The target is a glycosyltransferase subfamily 4-like N-terminal domain-containing protein from a Gammaproteobacteria bacterium: MKIGQIFLDLSASSSDERFIELVAALAEQGVEQHVLVAGARLARRLADIPKVWVGPVVLTPVMAYCLMPDVDLVHVHEIRSGQAGLLLTLTRSIPFVITASRDQARQRNPISRSVFRRAARTIASNGSTPSAALAEKHRRIYAETVTAWRRGLR

The starting binder is a 122-residue nanobody: QVQLVESGGGLVQAGGSLRLSCAASGRGFSLYSFGWFRQAPGKERDIVAAIFSGGKGTYYADSVKGRFTISRDNAKNTVYLQMNSLKPEDTAVYYCNAVSLNEGTGEIPASWGQGTQVTVSS

A model of the two together, with the target as the first chain:
Amino acid sequence: MKIGQIFLDLSASSSDERFIELVAALAEQGVEQHVLVAGARLARRLADIPKVWVGPVVLTPVMAYCLMPDVDLVHVHEIRSGQAGLLLTLTRSIPFVITASRDQARQRNPISRSVFRRAARTIASNGSTPSAALAEKHRRIYAETVTAWRRGLR
Amino acid sequence: QVQLVESGGGLVQAGGSLRLSCAASGRGFSLYSFGWFRQAPGKERDIVAAIFSGGKGTYYADSVKGRFTISRDNAKNTVYLQMNSLKPEDTAVYYCNAVSLNEGTGEIPASWGQGTQVTVSS
């Protein structure tokens, strides 16, 4: 199972660290990942993780859409990368899941509404440190989503 | 809502040139970003080049940089891919893709062309 990861947050915050930890833990569990990020430093750190392919730096959702290879599912990590997920679902039949905070999920602008309406799953973000158990939860969500997608798109 | 028709493909010898065209019909040509993708038999569809709306630049895959040029002509509602110094590994069906992100409505107009074959003989 091939997973695309899109993370367009440019802040050097704890979000970067949690994202790296999730990608690394999933890679340890044998998940093949194609990763596109906006941060050049983040991209370099991710390139050290075995079994993770890191693409060119992408600054916009349209760039992320263009540069994402054909994968089974894309995980987007904020509403802006959710726009790339929308493009991938609507034009290339690739489902996406989104990690969102409670505040993000409550946004009512047209873009947020379109993203959350079309996401195959929404994963609640929390402040807890990611762990192997969190990676296993994501793995189950990915597998369930891909299975359901393949059954519903025939 | 945009409809795309590719043209300009064909058979050419290695080292030769071709110009692909993607004619767009419908409203709002200038709001779209365009990509040329290619797919060889048994392979994944890959990005070749992109031209982003609002003057936000272009992108080229490493395998074509310096040889291919993407451009747009807003008066003719057409996007071009000038392909020079063609190699046998450039052989594929080339697809034009148009996408727009409408921030005001959340609508995502998008379209693919039917593709045009490019064959580069050694």
């Amino acid at each position: 199972m091939k997973i695309g990861q899109i993370f367009l947050d440019l802040s050097a915050s704890s979000s970067d660290e949690r994202f790296i930890e999730l990608v690394a833990a999933l890679a340890e569990q044998g998940v093949e990942q194609h990763v596109l990020v906006a941060g050049a430093r983040l991209a370099r750190r991710l390139a050290d993780i075995p079994k993770v392919w890191v693409g060119p730096v992408v600054l916009t959702p349209v760039m992320a859409y263009c540069l994402m290879p054909d994968v089974d599912l894309v995980h987007v990590h904020e509403i802006r990368s959710g726009q790339a997920g929308l493009l991938l679902t609507l034009t290339r039949s690739i489902p996406f899941v989104i990690t969102a905070s409670r505040d993000q999920a409550r946004q009512r602008n047209p873009i947020s509404r379109s993203v959350f309406r079309r996401a195959a799953r929404t994963i609640a973000s929390n402040g807890s440190t990611p762990s192997a158990a969190l990676a296993e939860k994501h793995r189950r969500i990915y597998a369930e989503t891909v299975t359901a997608w393949r059954r519903g798109l025939r | 809502q945009v409809q795309l028709v590719e043209s300009g493909g064909g058979l050419v010898q290695a080292g030769g040139s071709l110009r692909l065209s993607c004619a767009a019909s419908g409203r709002g040509f200038s709001l779209y970003s365009f990509g040329w993708f290619r797919q060889a038999p048994g392979k994944e569809r890959d990005i070749v080049a992109a031209i982003f709306s609002g003057g936000k630049g272009t992108y080229y895959a490493d395998s074509v940089k310096g040889r291919f040029t993407i451009s747009r002509d807003n008066a003719k509602n057409t996007v071009y891919l000038q392909m020079n110094s063609l190699k046998p590994e450039d052989t594929a069906v080339y697809y034009c893709n148009a996408v727009s992100l409408n921030e005001g409505t959340g609508e995502i107009p998008a379209s693919w062309g039917q593709g045009t074959q490019v064959t580069v003989s050694s």

The site is mostly helical. Target V62, M63, Y65, C66, L67, L86, L87 and L90 form a largely hydrophobic surface, accompanied by polar Q83, T91, S114, R117 and R118. Numbering is sequential along each chain, not by an antibody scheme.

All structures and effects here are computed predictions about the interface, not measurements. Each variant is compared with the template, the best design so far, and substitutions are always in the binder.

## Variant 1: Y59→L/L101→Y

Binder Y59 in CDR2 rests on target L67, and binder L101 in CDR3 meets target P61, V62, Q83 and L87. What if they trade side chains?

Result: The variant ranks far worse, with no reliable pose to show which substitution is responsible.

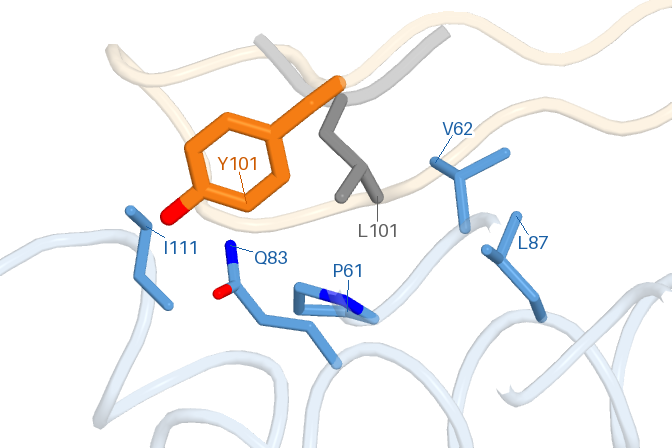
L101→Y overlaid on the template pose near target P61, V62, Q83 and L87, with the old side chain gray, the new orange and the target blue. In every panel, a dashed line is a polar contact in that particular model; the text counts only contacts that most of the models share.

## Variant 2: S33→K/N97→H

Binder S33 in CDR1 grazes target V62, while binder N97 in CDR3 hydrogen-bonds to target Y65. How do larger polar residues fare?

Result: Predicted affinity is much lower, and the binding mode is uncertain. Disrupting the hydrogen bond is one possible cause.

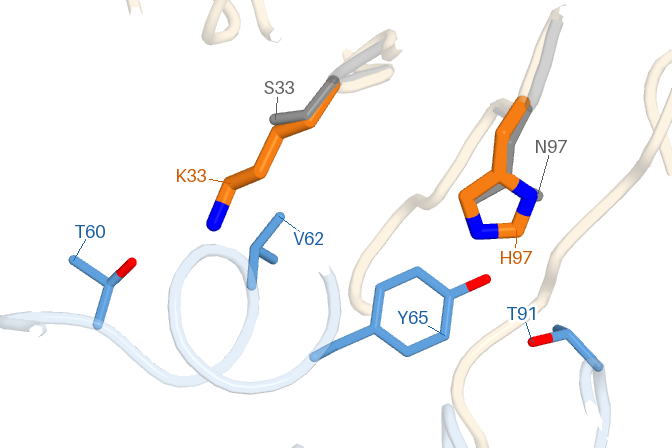
S33→K/N97→H overlaid on the template pose near target V62 and Y65.

## Variant 3: N97→D/L101→F

Binder N97 pairs with target Y65, and binder L101 lies against target P61, V62, Q83 and L87. What do an acid and an aromatic ring bring?

Result: The calculation strongly disfavors the pair and settles on no pose. Aspartate may fit poorly because it puts charge beside a hydrophobic surface.

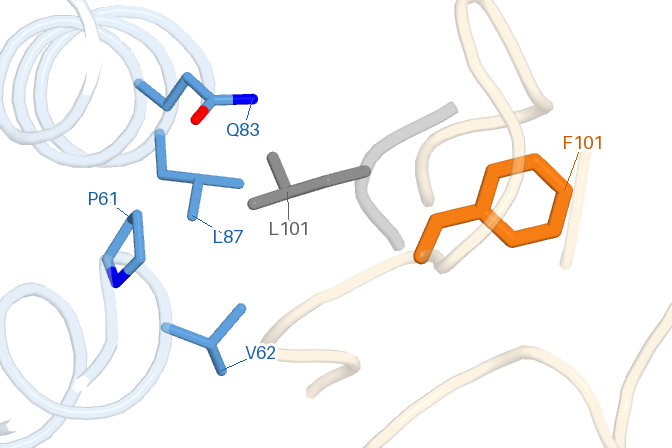
L101→F overlaid on the template pose near target P61, V62, Q83 and L87.

## Variant 4: L101→F/P109→A

Binder L101 touches that same patch, while P109 in CDR3 has no stable target partner. What happens with this pairing?

Result: It ranks better and becomes the template. Binder F101 contacts target Q83, L86 and I111, and binder I108 gains target L90. The ring may fill the surface better, or removing proline may relax the loop. Since phenylalanine is accepted here, N97→D looks the likelier problem in variant 3.

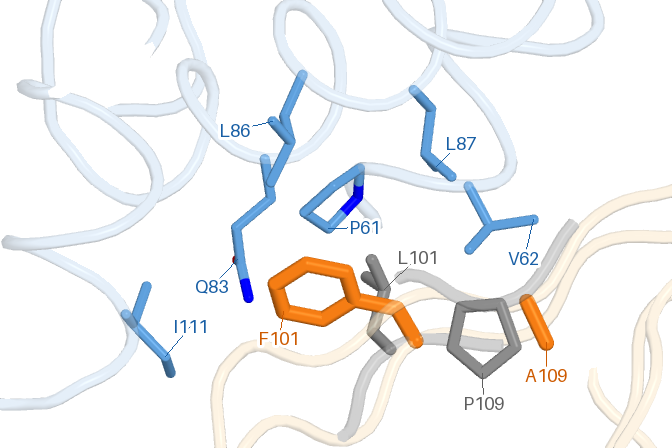
L101→F/P109→A with target Q83, L86, L87 and I111.

## Variant 5: F52→G/I108→A

Binder F52 in CDR2 covers target V62 and M63, and binder I108 in CDR3 meets target L86, L87 and L90. What does trimming both do?

Result: The predicted effect is positive, and both carry forward. Binder G52 has no lasting contact, while A108 keeps target L86 and L87. Binder F37, Y59 and F101 gain target C66, M63 and L87, respectively, though other contacts go, including that of F101 with target I111. Less bulk may let the nanobody settle differently.

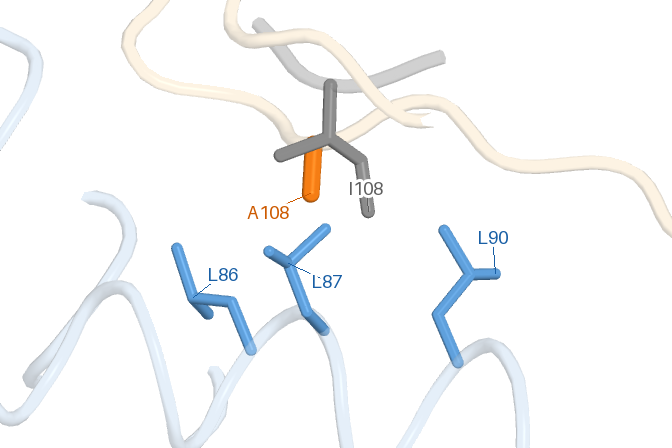
I108→A with target L86, L87 and L90.

## Variant 6: F101→Y/A110→G

In CDR3, binder F101 now sits on target Q83 and L87, and binder A110 on target L90. Does adding a hydroxyl and removing a methyl matter?

Result: Predicted affinity is about the same, so the template stays. Binder Y101 contacts target Q83, L86 and I111, while binder G110 only skims target L90 and T91. Gains and losses may cancel.

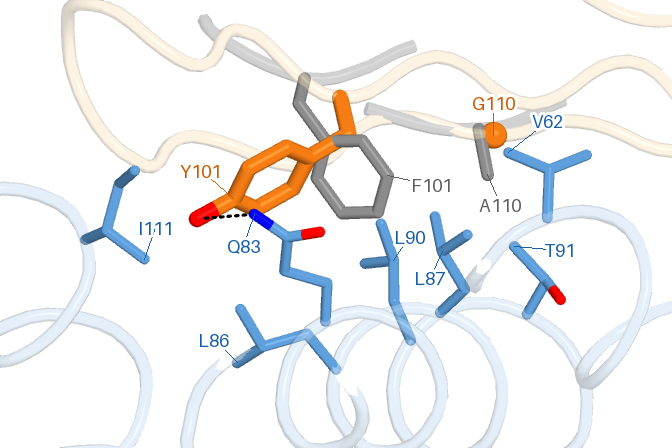
F101→Y/A110→G with target Q83, L86, L87, L90 and I111.

## Variant 7: Y59→W/N97→R

Binder Y59 leans on target M63 and L67, and binder N97 bonds to target Y65. What if both grow?

Result: This is predicted to weaken binding greatly, and no dependable pose emerges. Crowding at either position is plausible, and every variant replacing N97 has fared badly, though always with a second substitution.

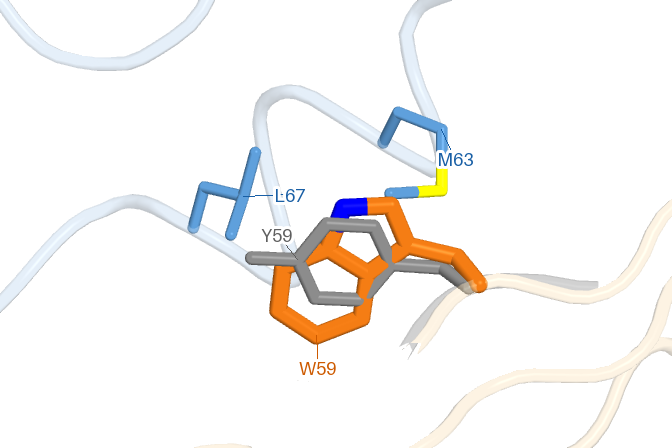
Y59→W overlaid on the template pose near target M63 and L67.

## Variant 8: S33→T/E107→I

Binder S33 brushes target V62, and binder E107 in CDR3 forms salt bridges with target R117 and R118. How do branched side chains compare?

Result: They rank far worse. Binder T33 rests against target V62, but binder I107 finds no stable partner. Losing the salt bridges probably outweighs the added packing.

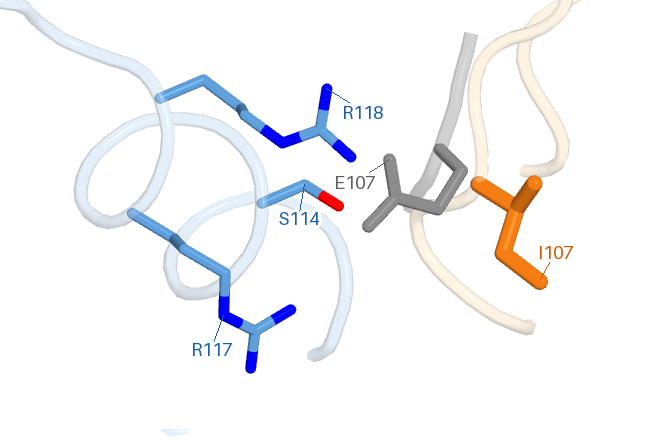
E107→I with target S114, R117 and R118.

## Variant 9: T105→L/G106→E

In CDR3, binder T105 lightly touches target P110 and S114, and the backbone of binder G106 hydrogen-bonds to that serine. What do longer side chains do here?

Result: The predicted effect is strongly negative, with no trustworthy pose. Glycine may permit a backbone shape that the hydrogen bond needs.

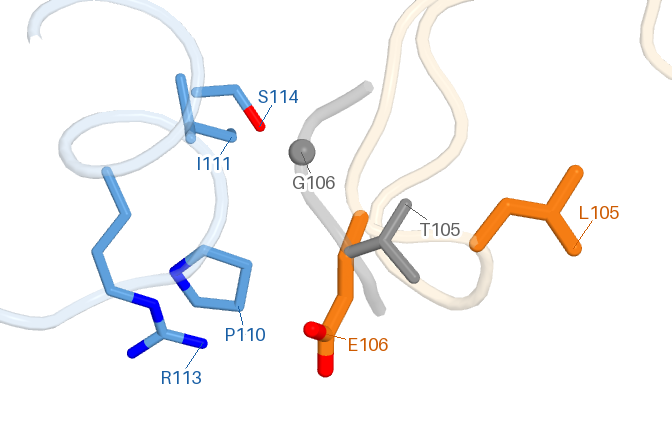
T105→L/G106→E with target P110, I111, R113 and S114.

## Variant 10: F101→Y/A109→V

Binder F101 contacts target Q83 and L87, while binder A109 just reaches target L87 and L90. What if each is a little larger?

Result: Predicted affinity is far lower, and the placement is unresolved. Tyrosine is tolerated in variant 6, so suspicion falls on valine, whose branching may strain the loop.

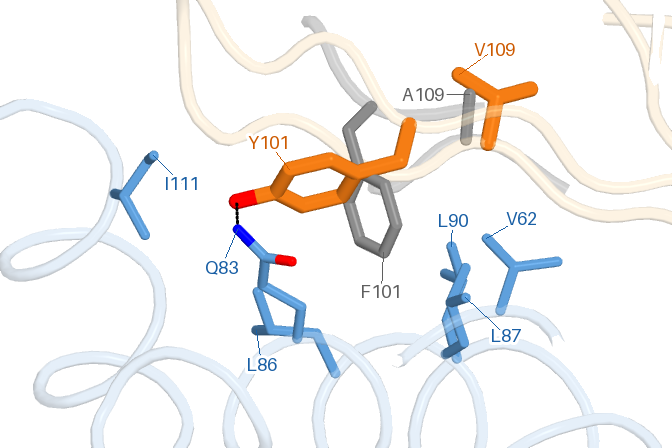
F101→Y/A109→V with target Q83, L86, L87 and L90.

## Variant 11: S100→D/E107→D

Binder S100 in CDR3 grazes target L87, and binder E107 pairs with target R117 and R118. How do two aspartates fare?

Result: They are heavily disfavored by the calculation, which yields no clear pose. Charge beside leucine may be costly, or the shorter acid may not reach the arginines.

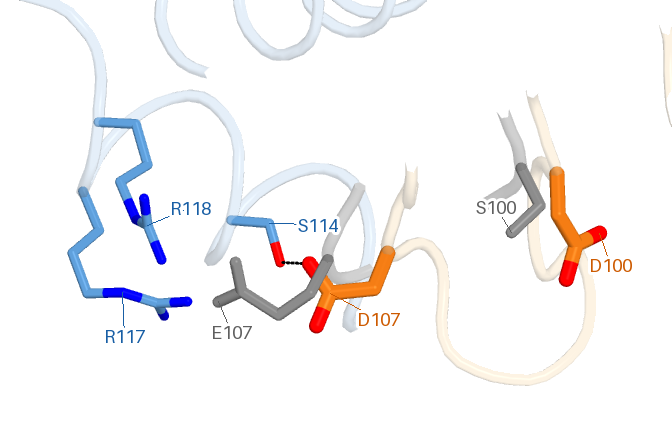
S100→D/E107→D with target S114, R117 and R118.

## Variant 12: Y59→E/G106→Q

Binder Y59 covers target M63 and L67, and binder G106 bonds through its backbone to target S114. What follows from two long polar replacements?

Result: The variant ranks much worse and cannot be placed reliably. Charge against a hydrophobic patch and loss of glycine's flexibility could both contribute.

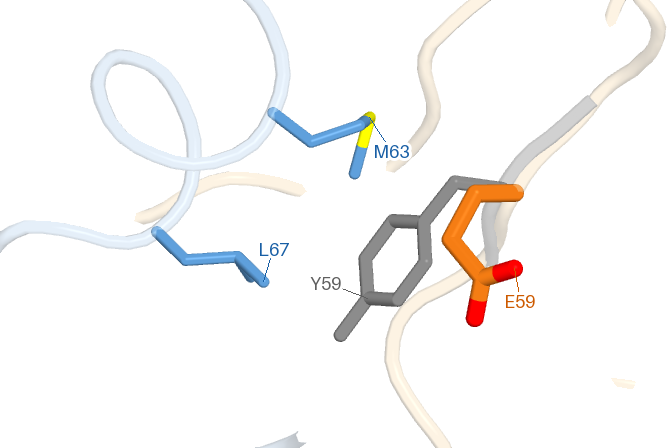
Y59→E overlaid on the template pose near target M63 and L67.

## Variant 13: G52→F

Binder G52 makes no consistent target contact. What does restoring the original ring do?

Result: It is predicted to strengthen binding and enters the template. Binder F52 again covers target V62 and M63, and binder I47 gains target L67, so hydrophobic packing is the likely reason. The gain in variant 5 therefore probably comes from I108→A.

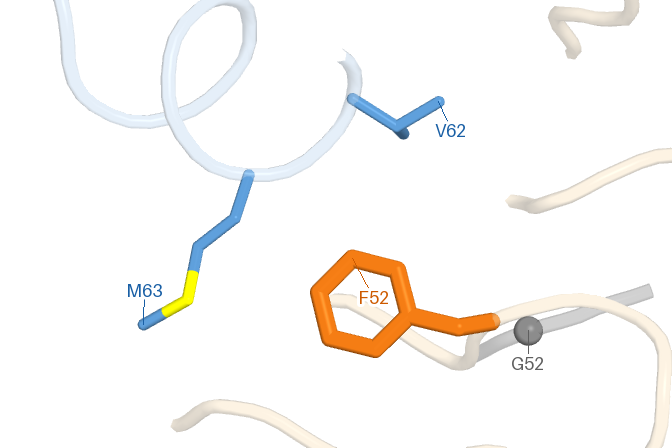
G52→F with target V62 and M63.

## Variant 14: F101→L/A109→P

Binder F101 rests on target Q83 and L87, and binder A109 skims target L87 and L90. What if both revert to their starting residues?

Result: The predicted effect is large and negative. Binder L101 regains its original contacts, P109 has no stable ones, and binder E44 loses a hydrogen bond to the backbone of target D70. CDR3 may influence how the distant framework sits.

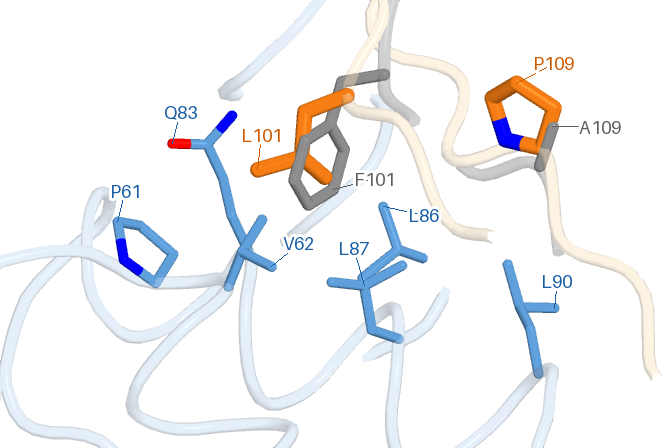
F101→L/A109→P with target P61, V62, Q83, L87 and L90.

## Variant 15: F101→L

What if binder F101, against target Q83 and L87, reverts alone?

Result: The variant ranks worse. The pose shifts, with binder L101 meeting target P61, V62 and Q83. Binder E103 gains a salt bridge to target R80, but binder E44 again loses its hydrogen bond. The ring seems to help seat the nanobody, and the larger drop in variant 14 suggests proline adds its own cost.

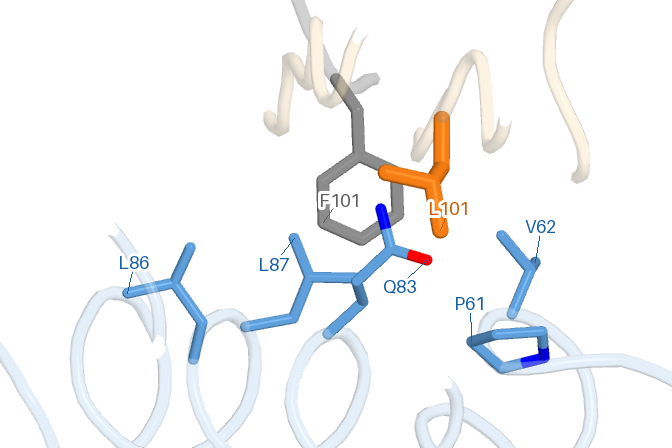
F101→L with target P61, V62, Q83, L86 and L87.

## What the target wants

The best design is variant 13, which carries L101→F/I108→A/P109→A and ranks far better than the start, with a confidently predicted interface: QVQLVESGGGLVQAGGSLRLSCAASGRGFSLYSFGWFRQAPGKERDIVAAIFSGGKGTYYADSVKGRFTISRDNAKNTVYLQMNSLKPEDTAVYYCNAVSFNEGTGEAAASWGQGTQVTVSS

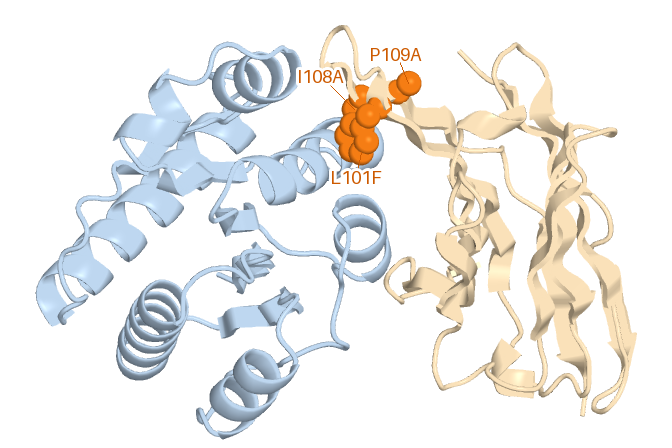
The final complex, with the target pale blue, the binder pale orange and side chains that differ from the start as orange spheres.

The predictions favor broad hydrophobic coverage. The clearest evidence is for binder F52 on target V62 and M63, and binder F101 on target Q83 and L87. Binder F37, I47, Y59, V99, A110 and W112 extend the packing, and small alanines appear to suit binder positions 108 and 109.

They also favor keeping the polar pairs: binder N97 with target Y65, binder G106 with target S114, and binder E107 with target R117 and R118. That evidence is less direct, because these positions never change alone. With the same caution, the calculations advise against acids at binder positions 59 and 100, beside hydrophobic target residues, and against proline or valine at 109.